Interviewer: The target is an RNase III domain-containing protein from Thermococci: MKYERNFTDKGLSKFGDSLINFVFSLALSEYLGRPTGERVPNASLSIALELSGLRHVVPPRTDKHGKGDIAEAIFAYAWLEGKITVEEAVEILKENFTEDVTHFSRRKEAIGKAFAEVFKVIKGRLDL

The starting minibinder is: SEDEILSKKLRAIKKALEKKKARGEPVSEEEIAAILEVAAEKAALKYDDFDEAIDEDEEVGEVLVLLQSLIGEEKFEKAYAELKKIYEKLKQ

Computed backbone of the complex, before any changes:
């Protein structure tokens, strides 16, 4: 099925919300060696878009929550188009997690940096 | 509104904690308890998930980061657990 490239689509971002939080929870569980479930903070997704060079995809004056939605939509689109797998995204995250991902004051940046590496791959494969 | 009242309280708490940090002053157990009540009330207004509330409410997050820096990791772990208890009681 051919999917429309529309990163402000609410259905796409809602699907992406489910998908990206699953990927994150799986990667974190494997990194820690114990099962856990967490949502990716919106600040982390915003950092990921910035560090991966995807700021240009975000409309002007988009707030942190809107940036998070766009990141979720991009991830979902890439996955639906077969440009990245859950397994690949999980491995990239695990390779880039540090101890800071569980630190109250440092975790948002650490998670954002790890996701930036996922989004760099997506950027290249979607020619964004 | 209740959100505005709690935001005002959190900003006042932030200023008070910044002053204590600059002066090297401790935070009493009574002050910690009062801070946690306000933070929990603010978090409970907008969010049905505790972790999401703490991650997404900037004013709550800033106050908690300052508190952690003032009372240290061990006392902060206890305070964070108490914060979650207060939040959960408010959501009942």
């Amino acid at each position: 099925m051919k999917y429309e490239r529309n990163f402000t689509d609410k259905g796409l971002s809602k699907f992406g919300d489910s998908l990206i939080n699953f990927v994150f929870s799986l990667a974190l569980s494997e990194y820690l060696g114990r099962p856990t479930g967490e949502r990716v903070p919106n600040a982390s997704l915003s950092i990921a878009l910035e560090l991966s060079g995807l700021r240009h995809v975000v409309p002007p004056r988009t707030d942190k929550h809107g940036k998070g939605d766009i990141a979720e939509a991009i991830f979902a689109y890439a996955w639906l188009e077969g440009k990245i797998t859950v397994e690949e995204a999980v491995e990239i995250l695990k390779e880039n997690f540090t101890e800071d991902v569980t630190h109250f004051s440092r975790r948002k940046e650490a998670i954002g940096k790890a996701f930036a590496e996922v989004f760099k791959v997506i950027k290249g494969r979607l020619d964004l | 509104s209740e959100d505005e009242i709690l935001s005002k309280k959190l900003r006042a708490i932030k200023k008070a904690l910044e002053k204590k940090k600059a002066r090297g002053e401790p935070v009493s157990e009574e002050e910690i308890a009062a801070i946690l009540e306000v933070a929990a009330e603010k978090a409970a207004l907008k969010y049905d998930d505790f972790d999401e509330a703490i991650d997404e409410d900037e004013e709550v997050g800033e106050v908690l980061v300052l508190l952690q820096s003032l009372i240290g990791e061990e006392k902060f772990e206890k305070a964070y657990a108490e914060l979650k208890k207060i939040y959960e009681k408010l959501k009942q």

Designer: All structures and outcomes here come from computation, not laboratory measurement.

Interviewer: Does swapping the binder's glutamine 68 to tryptophan make a poorer binder than its parent, the starting design?

Designer: Yes, it is predicted to be poorer. Gln68, in helix 4, grazes target Phe104 and Ser105, and the mutant has no reliable placement. A bulky ring may not fit there.

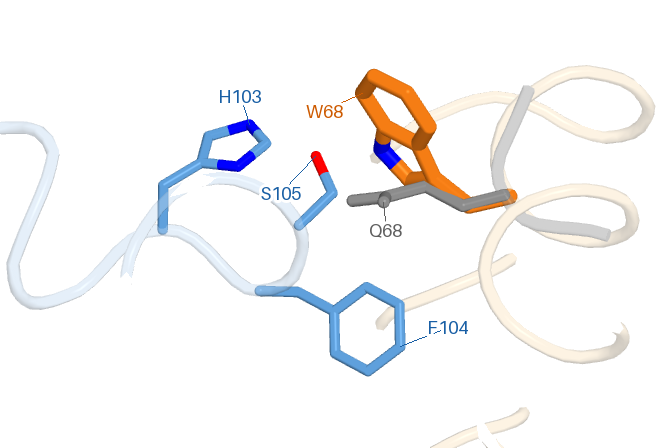
Glutamine 68 to tryptophan, with the old side chain gray, the new one orange, and target His103, Phe104 and Ser105 blue. Only one of the repeated predictions is pictured each time, with dashes for its possible hydrogen bonds; the description keeps to bonds found in a majority of the models.

Interviewer: True or false: glutamate 73 to isoleucine would favor binding.

Designer: False; it is expected to disfavor binding strongly. Glu73, in helix 5, only brushes target His103, yet with isoleucine the complex becomes uncertain. That faint contact doesn't explain so large a loss.

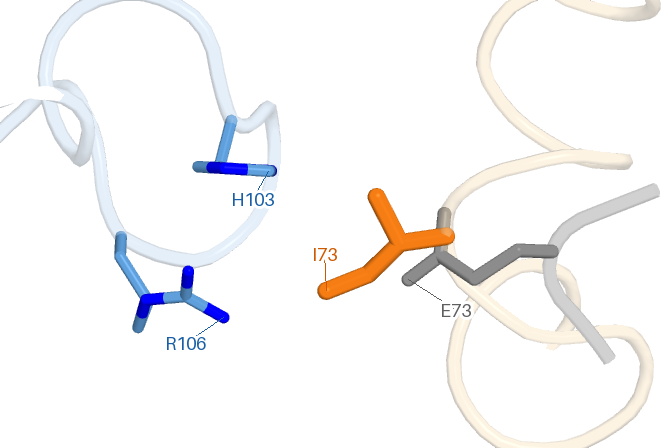
Glutamate 73 to isoleucine, with target His103 and Arg106.

Interviewer: Characterise the outcome of glutamine 68 to arginine.

Designer: Severely impaired binding, as modelled. The light touch on target Phe104 and Ser105 gives way to no dependable arrangement. A positive charge may be unwelcome near a target stretch containing Arg107 and Lys108.

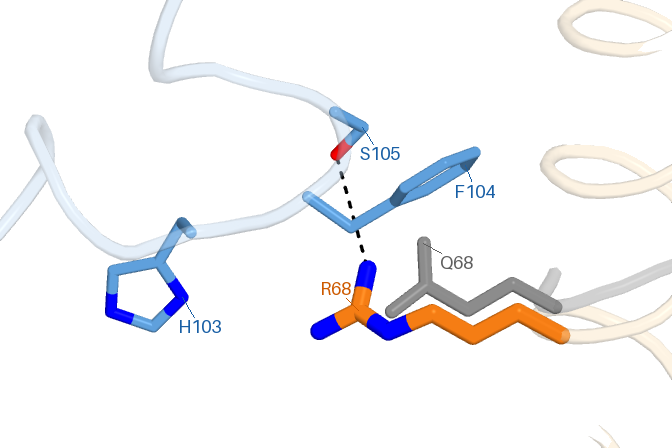
Glutamine 68 to arginine, with target His103, Phe104 and Ser105.

Interviewer: How does aspartate 55 to tryptophan look for binding?

Designer: Very poor; predicted binding deteriorates sharply. Asp55, in helix 3, forms a salt bridge with target Arg107, rests against Pro41 and Lys108, and makes a backbone hydrogen bond to Lys108. Tryptophan removes the charge and adds bulk, probably why the mutant finds no clear position.

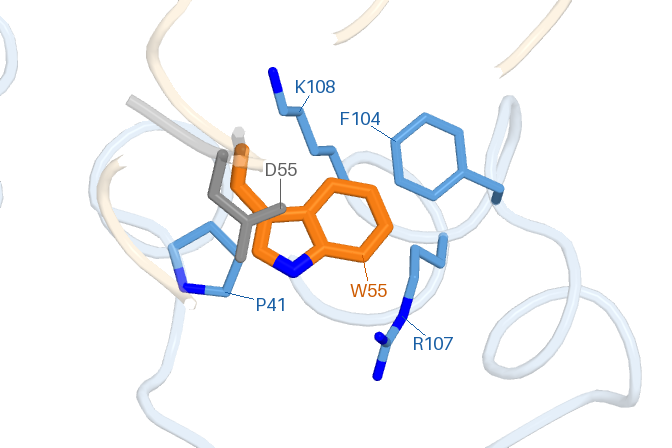
Aspartate 55 to tryptophan, with target Pro41, Phe104, Arg107 and Lys108.

Interviewer: Could glutamate 52 to lysine weaken the interaction?

Designer: Yes, it is predicted to weaken it greatly. Glu52, in helix 3, just reaches target Arg39. Lysine would bring like charges together, which may explain the uncertain placement.

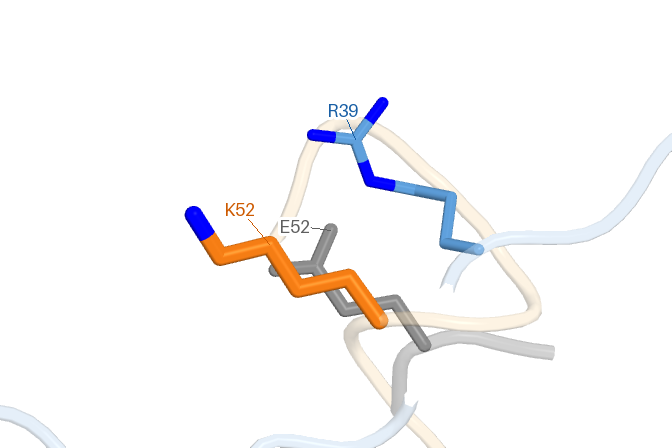
Glutamate 52 to lysine, with target Arg39.

Interviewer: Is binding enhanced by aspartate 55 to leucine together with glutamate 56 to isoleucine?

Designer: No, computed binding is greatly diminished. In the parent, Asp55 pairs with target Arg107, while Glu56 lies against target Asn42 and hydrogen-bonds to its side chain and backbone. Hydrocarbon side chains cannot supply those polar links, and no convincing complex emerges. Either swap could be responsible.

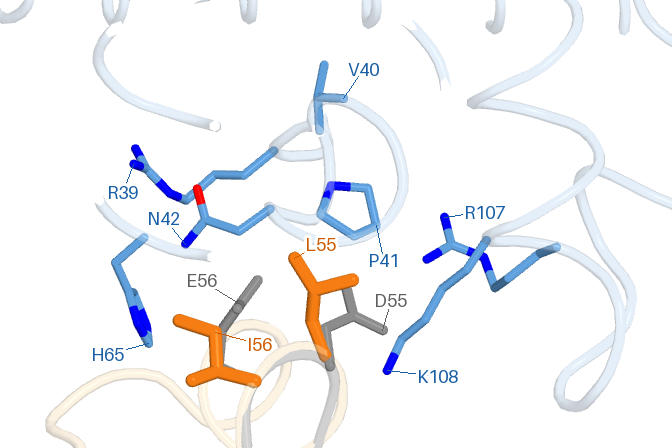
Aspartate 55 to leucine and glutamate 56 to isoleucine, laid onto the parent's pose, with target Arg39, Val40, Pro41, Asn42, His65, Arg107 and Lys108.

Interviewer: Does glutamine 68 to proline plus glutamate 73 to glutamine give a poorer binder?

Designer: Yes, far poorer by prediction. The original residues skim the target's loop from His103 to Ser105, whereas the mutant cannot be placed reliably. Proline may disrupt helix 4, though neither swap is tested alone.

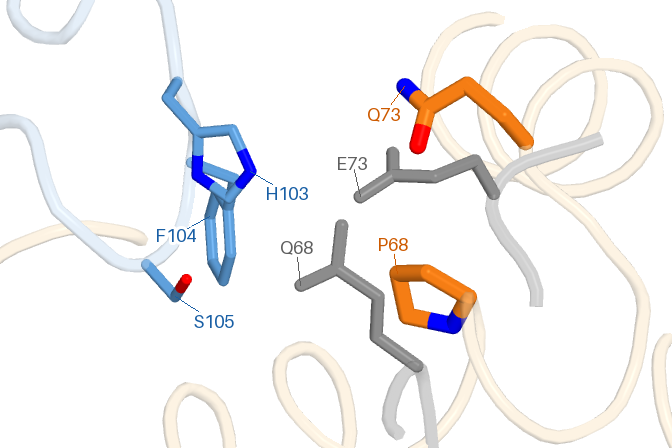
Glutamine 68 to proline and glutamate 73 to glutamine, with target His103, Phe104 and Ser105.

Interviewer: True or false: tyrosine 47 to arginine would favor binding.

Designer: False; it is expected to disfavor it. Tyr47 sits in a binder loop without any consistent target contact, and the mutant's position is unresolved. The contacts offer no explanation.

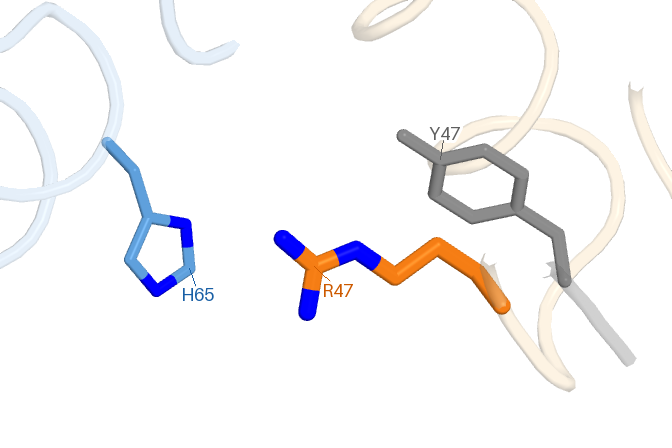
Tyrosine 47 to arginine, with target His65.

Interviewer: Characterise the outcome of phenylalanine 76 to valine.

Designer: Heavily impaired binding is predicted. Phe76, in helix 5, is among several hydrophobic binder residues surrounding target Phe104. Valine is probably too short to fill that space, and no trustworthy fit remains.

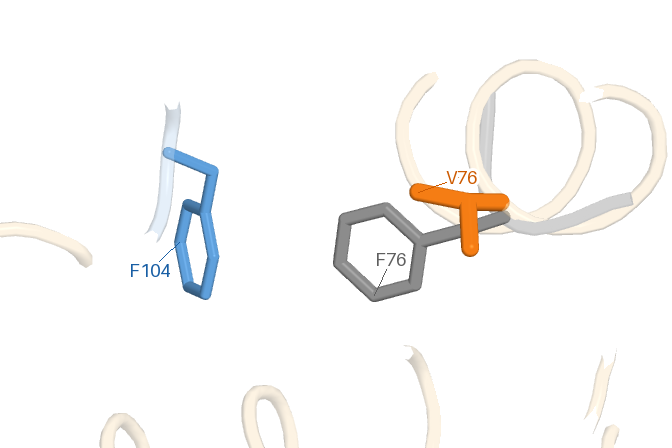
Phenylalanine 76 to valine, laid onto the parent's pose, with target Phe104.

Interviewer: How does glutamate 58 to aspartate, with glutamine 68 to glutamate, look?

Designer: Promising: modelled binding improves, and this mutant becomes the parent. In helix 4, Glu58 has no regular partner, but the shorter Asp58 forms a salt bridge with target Lys64. Glu68 grazes target Phe104 and Ser105 as glutamine does. The new bridge may help, as may extra negative charge near a basic surface, so neither swap gets sole credit.

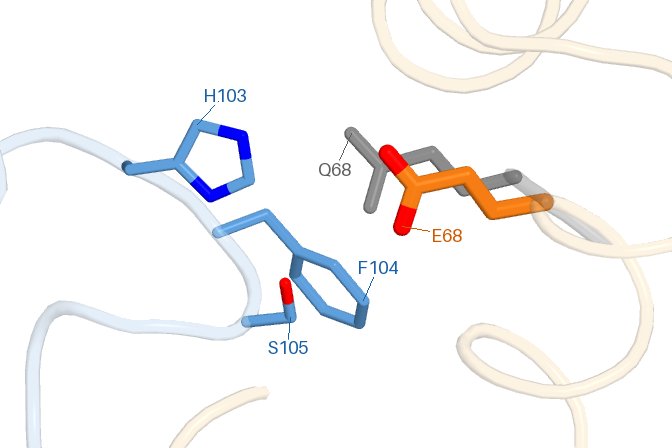
Glutamine 68 to glutamate, with target His103, Phe104 and Ser105.

Interviewer: Could tyrosine 80 to leucine weaken this new parent's interaction?

Designer: Unlikely; it is predicted to stay similar, so the parent stands. Tyr80, in helix 5, leans on target Phe104, while leucine makes no lasting contact. The parent's salt bridge from Glu52 to target Arg39 also goes, but binder Glu73 gains a hydrogen bond to target His103, perhaps compensating.

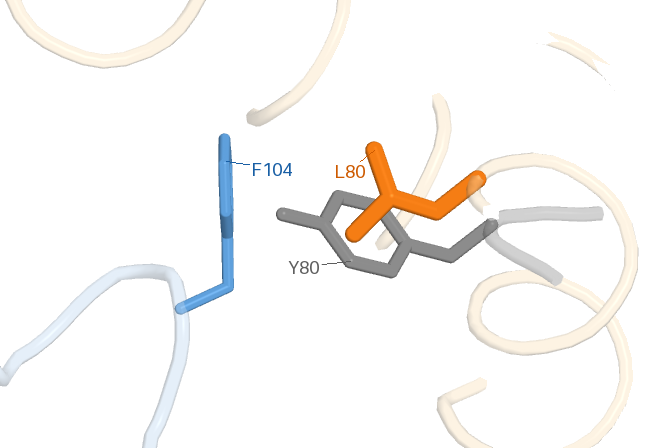
Tyrosine 80 to leucine, with target Phe104.

Interviewer: Is binding enhanced by glutamate 52 to methionine plus leucine 64 to aspartate?

Designer: No, it is greatly diminished in the prediction, with no settled complex. Methionine cannot keep the salt bridge to target Arg39. Leu64, in helix 4, presses against target Phe104, where burying a charged aspartate would probably be costly. Their separate effects are unknown.

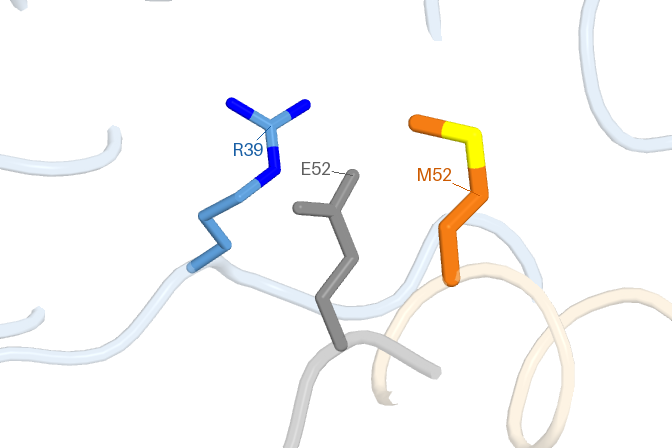
Glutamate 52 to methionine, with target Arg39.

Interviewer: Is the mutant combining alanine 22 to glutamate and tyrosine 80 to leucine a poorer binder?

Designer: No, it is computed to be about equivalent, and neither swap is kept. Position 22, in helix 1, has no stable target contact either way. Leu80 only brushes target Phe104, binder Ile54 loses its packing on that ring, and Glu52 loses its bridge to target Arg39. Again, the ring at position 80 seems dispensable.

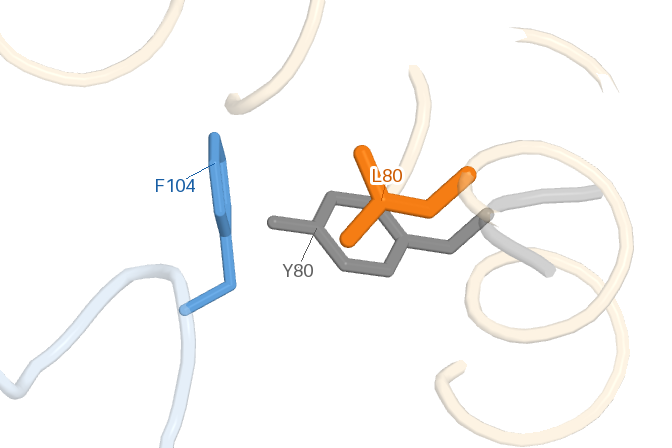
Tyrosine 80 to leucine, with target Phe104.

Interviewer: True or false: glutamate 73 to tyrosine with tyrosine 80 to isoleucine would favor binding.

Designer: False; the pair is predicted to disfavor it. Tyr73 settles against target His103, where this parent's Glu73 has no persistent contact, but Ile80 gives up the packing on target Phe104. Since leucine is tolerated at 80, lost packing alone seems insufficient. Isoleucine's branched shape or the change at 73 may matter.

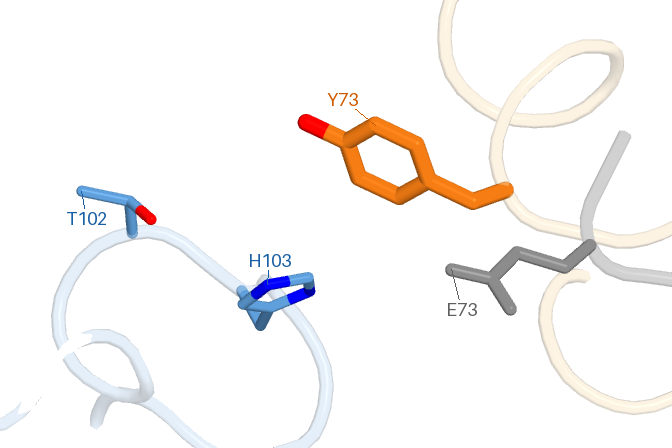
Glutamate 73 to tyrosine, with target Thr102 and His103.

Interviewer: Characterise the outcome of aspartate 51 to glutamine.

Designer: Greatly improved binding, as predicted, making this the parent. Asp51, in helix 3, sits near the similarly charged target Glu38. Neutral glutamine presumably relieves that repulsion, and it lies against target Arg107. Binder Glu68 also closes onto target Phe104, although binder Ile54 and Asp55 lose their packing against target Phe104 and Lys108, respectively.

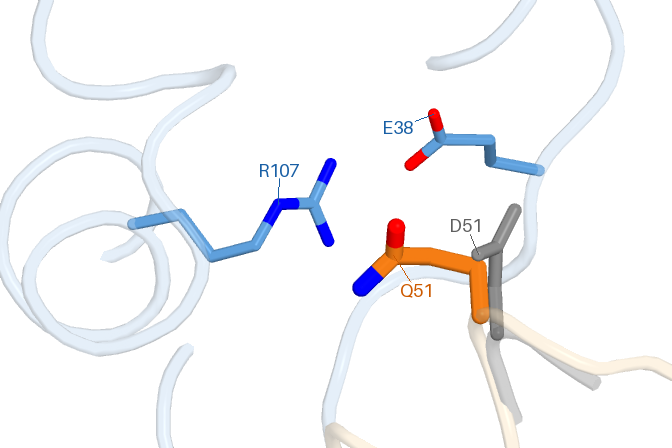
Aspartate 51 to glutamine, with target Glu38 and Arg107.

Interviewer: How does glutamate 56 to histidine look?

Designer: Very poor; expected binding falls steeply. Glu56, in helix 3, hydrogen-bonds to the backbone and side chain of target Asn42. Histidine probably cannot match that carboxylate's reach and geometry, and the mutant has no dependable placement.

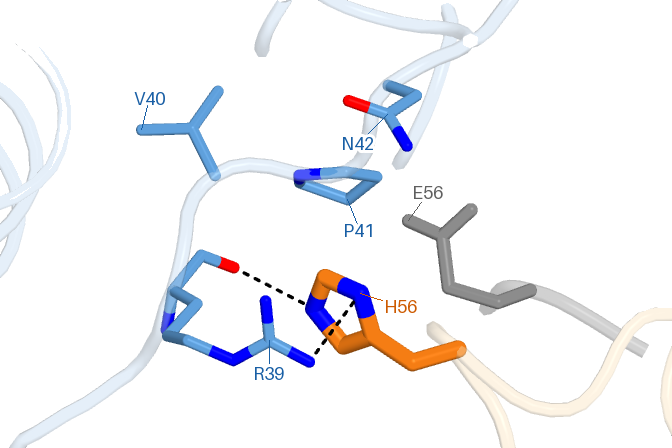
Glutamate 56 to histidine, with target Arg39, Val40, Pro41 and Asn42.

Interviewer: Which design ranks best overall?

Designer: The one carrying aspartate 51 to glutamine, glutamate 58 to aspartate and glutamine 68 to glutamate. It has a confidently modelled interface and is predicted to bind far better than the start.

Its sequence is: SEDEILSKKLRAIKKALEKKKARGEPVSEEEIAAILEVAAEKAALKYDDFQEAIDEDDEVGEVLVLLESLIGEEKFEKAYAELKKIYEKLKQ

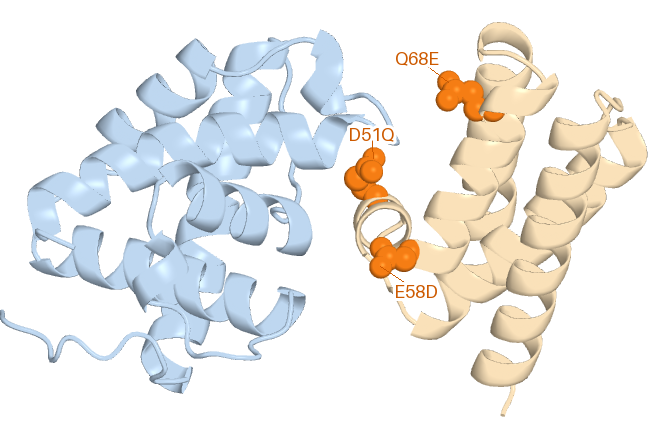
The whole final complex, with the target pale blue, the binder pale orange, and side chains that differ from the start as orange spheres.

Interviewer: What does this target want from a binder?

Designer: The predictions favor well-placed acids beside a hydrophobic cradle. Binder Glu52, Asp55 and Asp58 pair with target Arg39, Arg107 and Lys64, respectively, and Glu56 hydrogen-bonds to target Asn42. Binder position 51, near target Glu38, does better with neutral glutamine than with aspartate.

Binder Leu64, Val65, Phe76 and Tyr80 cradle target Phe104, with Glu68 alongside. Position 76 favors the large ring over valine, while 80 tolerates leucine. The predictions argue against stripping the acids from 55 or 56, placing positive charge at 47, 52 or 68, and putting tryptophan at 68 or isoleucine at 73. Aspartate at 64 and proline at 68 also look risky, though that evidence comes only from paired swaps.